Side-chain chemistry of a minibinder against SpoIIID

How can a small protein cover an oily patch bordered by negative charge? This site on the sporulation transcriptional regulator SpoIIID is largely helical, with isoleucines, a leucine and a valine lying among glutamates. Burying hydrocarbon is generally favorable, but taking water away from a carboxylate is costly unless another partner replaces it.

Target sequence: MKGYIEERAIELAGFIIENNATVRAAAKKFGISKSTVHKDVTERLAKINTVLAEETKKVLEKNKAERHIRGGMATKAKYKQRSEAMLKKKRENDKYKHG

Starting minibinder sequence: PPPTRDELRARLRRNLADDPEVREAIEMAIDRILRRGYSRIESLQIMLDFIVRRRAIRAAGGGAAALRARAQ

Predicted structure:
């Protein structure tokens, strides 16, 4: 029972580390939600391999910083059908972003 | 199933520098993984550890991690 969930967590970490991928890109690649990706690579991966969990997290944080530098990805985000869902999630995420 | 040689090579080469030293190290890592008969999960963890270590070494040569690399 554990093998499928552990394998997914490792594959997600691999995709993120190998490609310097965002949570969004990983979610799209694997056909799962961003929340599931985040849980897999934080909570579940940490139980399997804490070093890989830490490295994956570093990549995700680095990508957020570089996203601001690149600038153009906001235009793609406004392109599409997720505007209402993104707005709703954005408000909740802003509540948790301040640490 | 465990990753194939082609999968490991493609993933390692796509994610690491294209110089002779790295290519040789990649082939040695692939051989080690495949010869040992590891499960898919273990094989991928070893591959990822290899990628992370090579990237850290490269960053230490030009970046903020240089102090830690010298401390070892």
């Amino acid at each position: 029972m554990k093998g499928y969930i552990e394998e997914r967590a490792i594959e997600l970490a691999g995709f993120i580390i190998e490609n310097n991928a965002t949570v969004r890109a990983a979610a799209k690649k694997f056909g799962i939600s961003k929340s599931t990706v985040h849980k897999d690579v934080t909570e579940r991966l940490a139980k399997i391999n804490t070093v890989l969990a830490e490295e994956t997290k570093k990549v995700l944080e680095k990508n957020k910083a570089e996203r601001h530098i690149r600038g153009g990805m906001a235009t793609k985000a406004k392109y599409k059908q997720r505007s209402e869902a993104m707005l709703k999630k954005k408000r909740e995420n802003d509540k948790y972003k301040h640490g | 199933p465990p990753p194939t040689r082609d999968e490991l090579r493609a993933r390692l080469r796509r994610n690491l520098a294209d110089d002779p030293e790295v290519r040789e190290a990649i082939e040695m890592a692939i051989d080690r993984i495949l010869r040992r008969g590891y499960s898919r999960i273990e094989s991928l963890q070893i591959m990822l550890d290899f990628i992370v270590r090579r990237r850290a070494i490269r960053a230490a040569g030009g970046g903020a991690a240089a102090l830690r690399a010298r401390a070892q």

All structures and binding outcomes here are computed predictions, not measurements. Each mutant is made from the current lead, initially the starting design, and compared with it. Residues belong to the binder unless labelled as the target's.

1. This mutant has leucine in place of Ile41, isoleucine in place of Val52 and phenylalanine in place of Arg55, all in helix 3. Ile41 touches target Glu6 and Glu7, Val52 meets target Ile17 and Glu55, and Arg55 hydrogen-bonds to the backbone of target Ile17. Predicted affinity shows a large decline from the current lead. No reliable bound structure emerges, and the loss cannot be assigned to any one substitution.

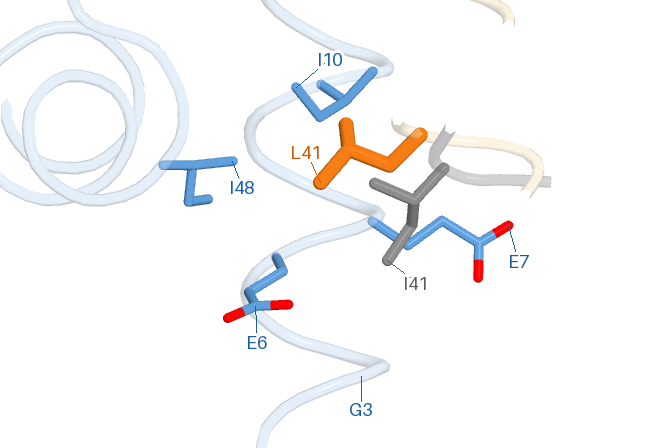
Leucine in place of Ile41, overlaid on the lead's pose near target Glu6, Glu7 and Ile10, with the old side chain gray, the new one orange and target residues blue. The close-ups each come from a single predicted structure, whose polar contacts are dashed; the text goes by what most predictions agree on, which may be fewer bonds.

2. Helix 1 receives asparagine in place of Arg11, which forms salt bridges with target Glu11 and Glu18. With this substitution, the modelled complex seems much more loosely bound. Its geometry is uncertain, but a short, neutral amide probably cannot replace a long cation reaching between carboxylates.

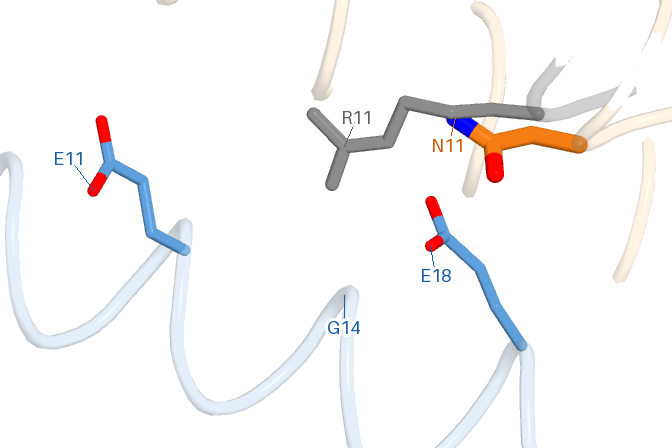
Asparagine in place of Arg11, with target Glu11, Gly14 and Glu18.

3. Here we have histidine in place of Asn15, alanine in place of Met28 and arginine in place of Ile41. Asn15 in helix 1 rests against target Glu18, Met28 in helix 2 has no lasting target contact, and Ile41 meets target Glu6 and Glu7. The computed verdict is worsened binding. The binder cannot be placed with confidence, leaving the cause unresolved.

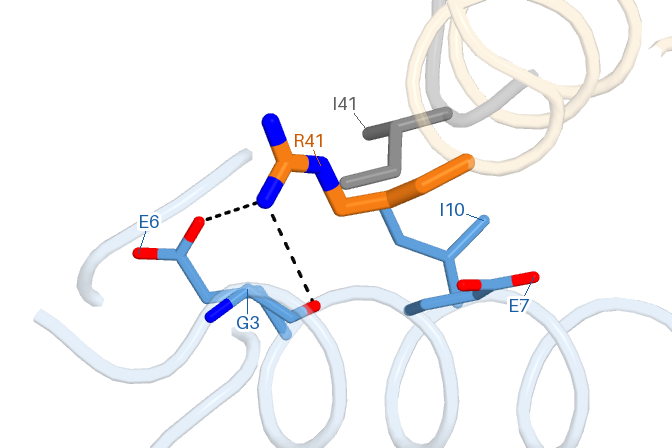
Arginine in place of Ile41, with target Glu6, Glu7 and Ile10.

4. Aspartate in place of Arg55 reverses the charge of the residue that hydrogen-bonds to the backbone of target Ile17. Predicted binding stays about level, and the current lead is retained. Asp55 makes no persistent target contact, which suggests that this hydrogen bond is dispensable.

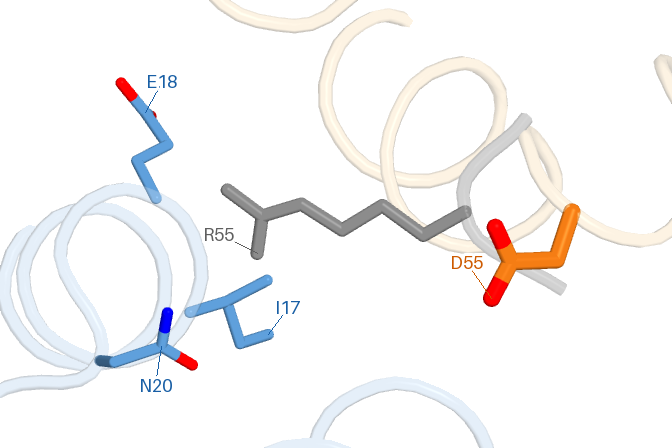
Aspartate in place of Arg55, with target Ile17, Glu18 and Asn20.

5. Helix 3 takes asparagine in place of Arg40, methionine in place of Leu44 and lysine in place of Leu48. Arg40 forms salt bridges with target Glu7 and Glu11, Leu44 lies against target Ile10 and Glu11, and Leu48 covers target Gly14, Glu18 and Leu52. Expected affinity declines steeply from the current lead. There is no dependable pose to inspect, although lost charge pairing and lost nonpolar packing are both plausible causes.

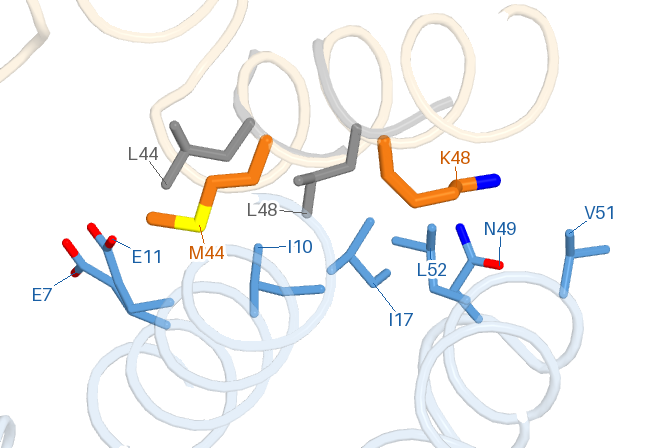
Lysine in place of Leu48 and methionine in place of Leu44, overlaid on the lead's pose near target Ile10, Glu11 and Leu52.

6. Consider valine in place of Arg14, tryptophan in place of Ile41 and tyrosine in place of Leu48. Arg14 in helix 1 only grazes target Asn19, while Ile41 touches target Glu6 and Glu7, and Leu48 meets target Gly14, Glu18 and Leu52. With these substitutions, the predicted complex seems far more loosely bound. It has no well-defined arrangement. The aromatic rings may be too bulky, but neither is tested alone.

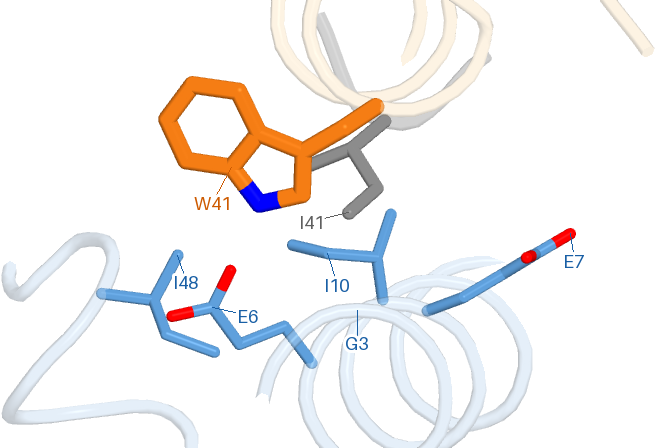
Tryptophan in place of Ile41, overlaid on the lead's pose near target Glu6, Glu7, Ile10 and Ile48.

7. This mutant carries serine in place of Gln45, proline in place of Val52 and lysine in place of Arg55. Gln45 in helix 3 touches target Ile10 and hydrogen-bonds to Asn49 in a target loop. The other two contact target Ile17, with Val52 also reaching target Glu55. The verdict is greatly worsened predicted binding. New contacts cannot be assigned. Proline lacks a backbone amide hydrogen and may disrupt the helix, while serine may be too short to replace glutamine.

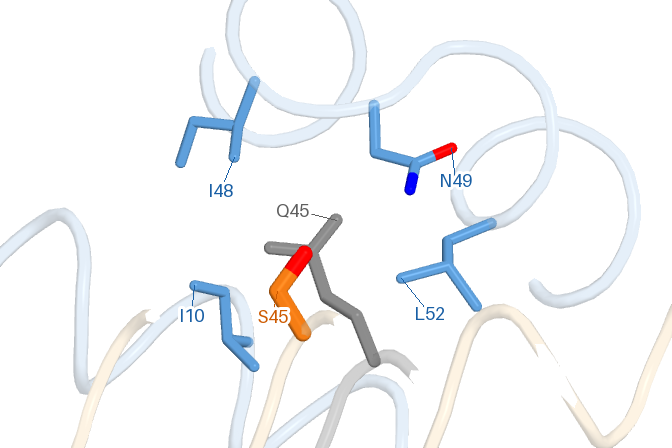
Serine in place of Gln45, with target Ile10, Ile48, Asn49 and Leu52.

8. Now take valine in place of Arg11, arginine in place of Val52 and valine in place of Arg55. Arg11 pairs with target Glu11 and Glu18, Val52 touches target Ile17 and Glu55, and Arg55 bonds to the target backbone at Ile17. Modelled binding drops sharply. No trustworthy pose results. Losing Arg11 may contribute, as in mutant 2, but its share is unknown.

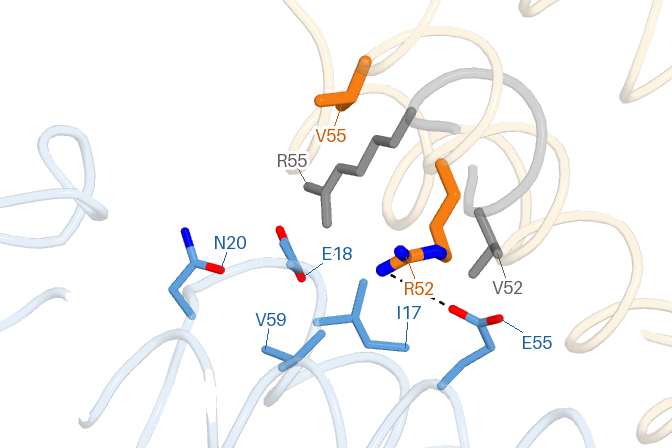
Arginine in place of Val52 and valine in place of Arg55, with target Ile17, Glu18 and Glu55.

9. Lysine in place of Leu48 is tested alone, at the position covering target Gly14, Glu18 and Leu52. Computed affinity falls far below that of the current lead. The bound geometry is unresolved. Glycine leaves room on a helix surface that leucine can fill, and burying a charge there probably costs more than target Glu18 can repay.

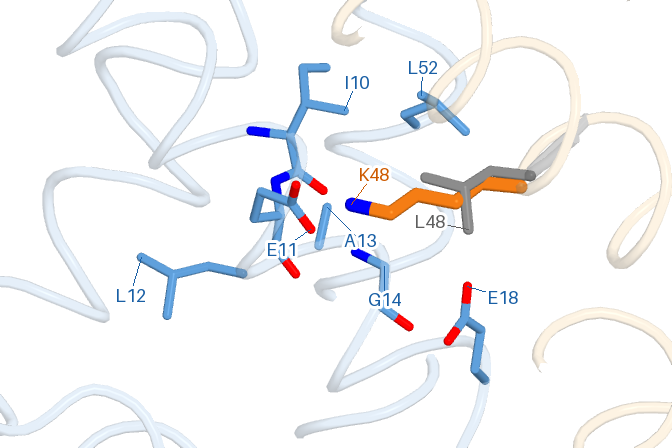
Lysine in place of Leu48, overlaid on the lead's pose near target Gly14, Glu18 and Leu52.

10. Valine in place of Arg55 puts a short, branched side chain where arginine bonds to the backbone of target Ile17. With this substitution, the modelled complex seems much more loosely bound. No convincing placement is found. The lost bond is an insufficient explanation, since aspartate also gives it up.

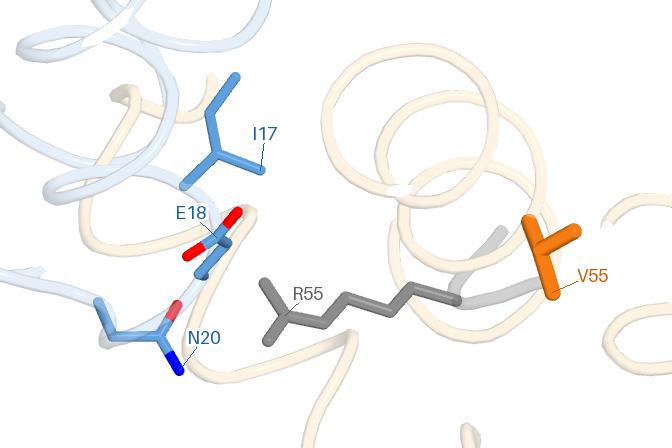
Valine in place of Arg55, overlaid on the lead's pose near target Ile17, Glu18 and Asn20.

11. Alanine in place of Arg55 trims the same partner of target Ile17 to a methyl group. The computed verdict is worsened binding, though less severely than with valine. The pose is again uncertain. Together with the aspartate result, this may reflect a preference for polarity here, but the contacts do not establish why.

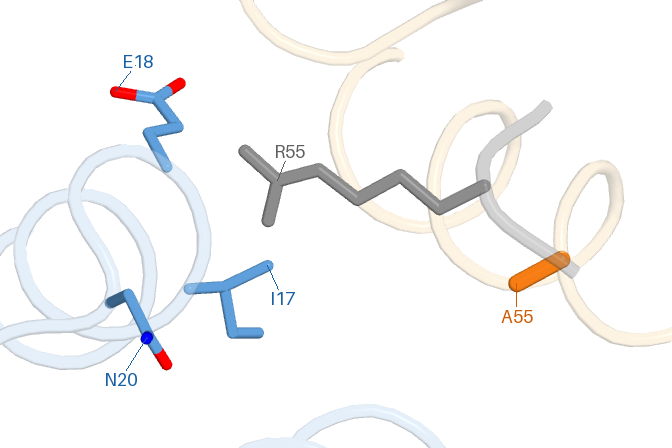
Alanine in place of Arg55, with target Ile17, Glu18 and Asn20.

12. Glutamate in place of Asp49 lengthens a helix 3 side chain that only brushes target Leu52. Predicted binding rises, and this mutant becomes the current lead. Glu49 hydrogen-bonds to target Asn49 and lies against target Val51 and Leu52. The charge is unchanged, so reach is the likely reason: the extra methylene brings the carboxylate to a partner and adds some nonpolar surface.

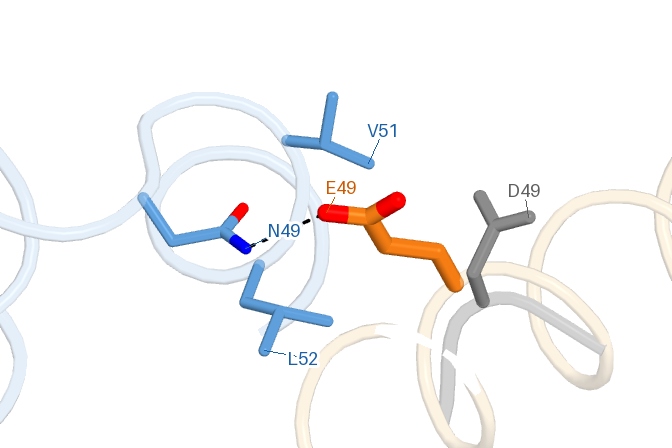
Glutamate in place of Asp49, with target Asn49, Val51 and Leu52.

13. Asparagine in place of Arg40 alters a residue that, in the current lead, forms a salt bridge with target Glu11. Expected affinity shows a large decline. Asn40 only skims target Glu7, and the binder shifts. Arg11 trades target Glu18 for target Glu7, while Leu16 and Ala17 settle against target Gly14 and Glu18, respectively. Asn15 loses target Glu18, and Gln45 loses target Leu52. Arg40 therefore seems to help hold the whole binder in register.

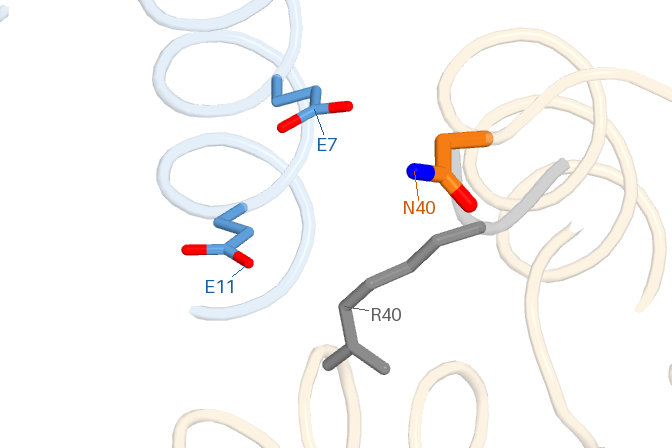
Asparagine in place of Arg40, with target Glu7 and Glu11.

14. This mutant combines arginine in place of Ile41, threonine in place of Leu48 and tyrosine in place of Glu49. Ile41 now touches target Glu7 and Ile10, Leu48 covers target Gly14, Glu18 and Leu52, and Glu49 engages target Asn49, Val51 and Leu52. With these substitutions, the computed complex seems far more loosely bound. No reliable structure is available, but added polarity at positions 41 and 48 may spoil the central packing.

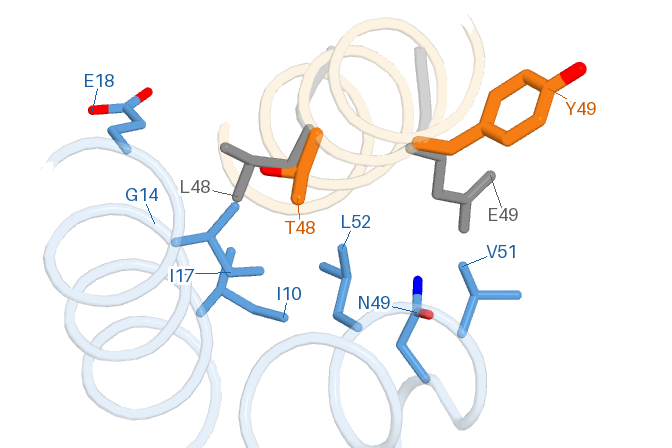
Tyrosine in place of Glu49 and threonine in place of Leu48, overlaid on the lead's pose near target Gly14, Asn49, Val51 and Leu52.

15. Consider glutamine in place of Glu7, leucine in place of Ala29 and isoleucine in place of Val52. The first two, in helices 1 and 2, have no lasting target contact in the current lead, while Val52 meets target Ile17 and Glu55. The verdict is greatly improved predicted binding, and all three substitutions pass into the current lead. Ile52 keeps the same partners, and Gln7 and Leu29 gain none. Leu44 picks up target Ile10, while Glu49 loses target Leu52. These small changes do not explain so large a gain. Neutralizing Glu7, which lies near target Glu11 in the starting design, might ease repulsion, but no mutant isolates it.

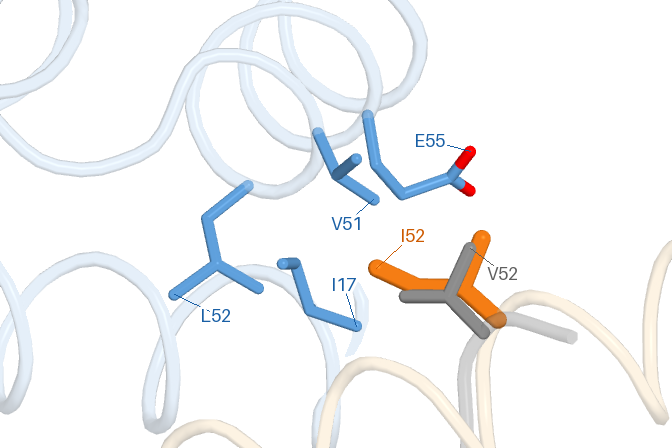
Isoleucine in place of Val52, with target Ile17, Val51, Leu52 and Glu55.

16. Here we have valine in place of Ile52, valine in place of Arg54 and alanine in place of Arg70. Ile52 touches target Ile17 and Glu55, whereas the arginines, in helices 3 and 4, make no persistent target contact. Modelled binding rises, and this mutant becomes the current lead. Val52 keeps those partners, Val54 and Ala70 remain off the interface, and Glu49 regains target Leu52. The benefit may be indirect, and cannot be credited to one substitution.

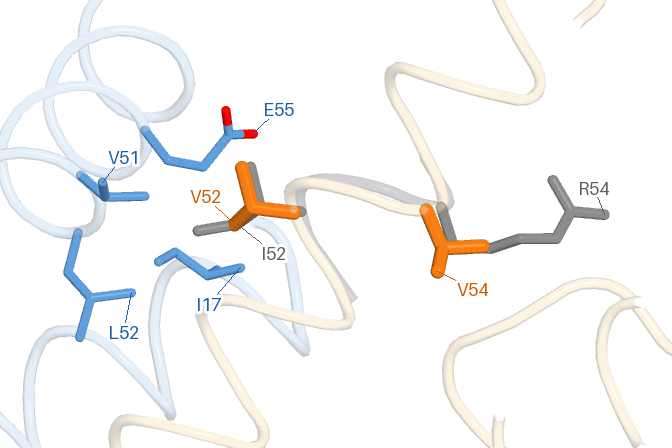
Valine in place of both Ile52 and Arg54, with target Ile17, Val51, Leu52 and Glu55.

17. Helix 3 takes isoleucine in place of Arg40, asparagine in place of Glu49 and arginine in place of Val52. Arg40 pairs with target Glu7 and Glu11, Glu49 engages target Asn49, Val51 and Leu52, and Val52 meets target Ile17 and Glu55. Predicted affinity declines steeply from the current lead. The binder's position is undetermined. Mutant 13 makes the loss of Arg40 a likely contributor, though the other substitutions may also matter.

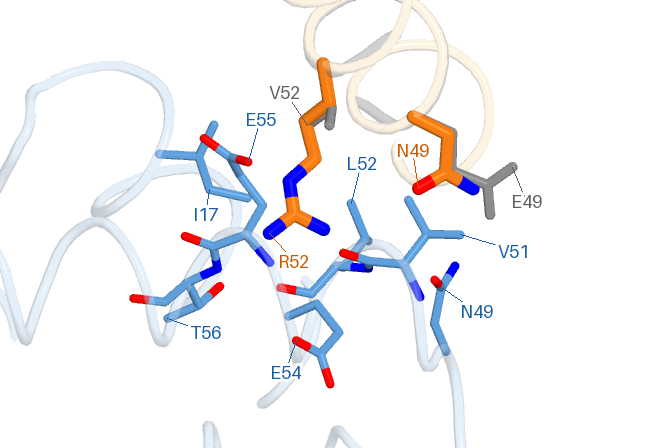
Arginine in place of Val52 and asparagine in place of Glu49, overlaid on the lead's pose near target Ile17, Asn49 and Glu55.

18. Glutamate in place of Arg55 changes a residue that now only grazes target Ile17. With this substitution, the modelled complex seems more loosely bound. The new carboxylate sits close to the target's Glu55, and Val52 loses contact with target Ile17. Repulsion is a reasonable inference. The shorter aspartate may escape it, although that was tested in a different lead.

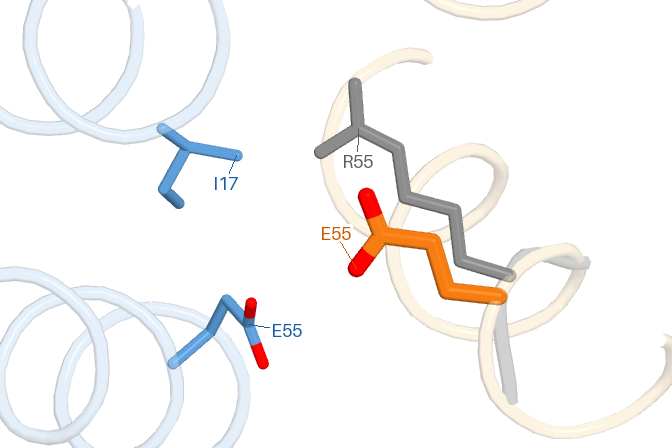
Glutamate in place of Arg55, with target Ile17 and Glu55.

19. This mutant has leucine in place of Asn15, proline in place of Arg40 and glutamine in place of Glu49. Asn15 hydrogen-bonds to target Glu18, Arg40 pairs with target Glu7 and Glu11, and Glu49 engages target Asn49, Val51 and Leu52. The computed verdict is greatly worsened binding. Leu15 touches target Glu18 without the hydrogen bond, Pro40 has no stable target partner, and Val52 exchanges target Ile17 for target Val51. Gln49 preserves glutamate's contacts, so the polar interactions lost at positions 15 and 40 are the likelier causes.

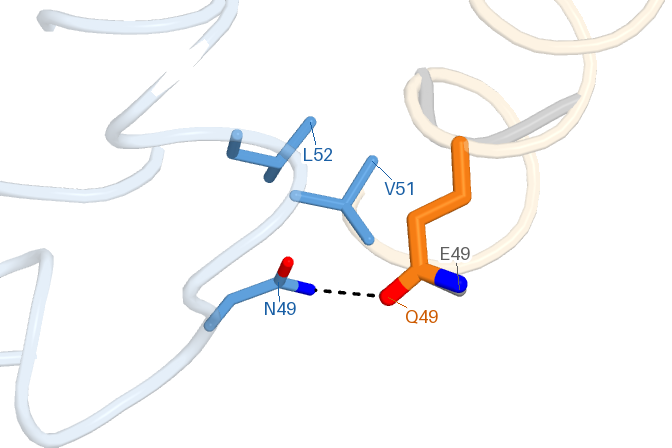
Glutamine in place of Glu49, with the lead overlaid on the mutant's pose near target Asn49, Val51 and Leu52.

The best design overall is mutant 16, whose predicted binding is far better than that of the starting design. It carries glutamine in place of Glu7, leucine in place of Ala29, glutamate in place of Asp49, valine in place of Arg54 and alanine in place of Arg70, with position 52 back at valine. Its interface is modelled with confidence.

Final sequence: PPPTRDQLRARLRRNLADDPEVREAIEMLIDRILRRGYSRIESLQIMLEFIVRVRAIRAAGGGAAALRAAAQ

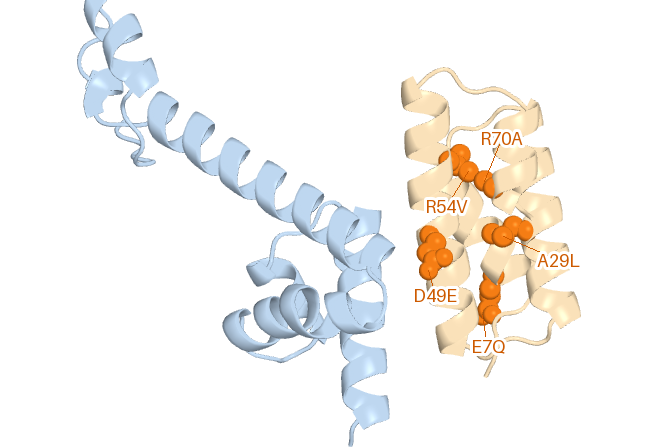
The whole final complex, with the target pale blue, the binder pale orange and side chains that differ from the start as orange spheres.

What does this target want from a binder? The predictions favor an aliphatic stripe along helix 3, with Ile41 and Leu44 against target Ile10, Leu48 over target Gly14 and Leu52, and valine or isoleucine at position 52 beside target Ile17. Around the stripe they favor partners for the acids: Arg40 for target Glu7 and Glu11, and Arg11 and Asn15 for target Glu18. Positions 45 and 49 suit polar side chains long enough to hydrogen-bond to target Asn49 while resting on its nonpolar neighbors, as glutamine and glutamate do.

The predictions most clearly disfavor replacing Arg11 or Arg40 with a short neutral residue, or putting lysine at position 48. Position 55 accepts arginine or aspartate, but fares worse with alanine, valine or glutamate. Prolines in helix 3, and aromatic rings or arginine in the stripe, also look best avoided, although that evidence comes only from combined substitutions. The same caution applies to the favored substitutions outside the interface, whose individual contributions remain unknown.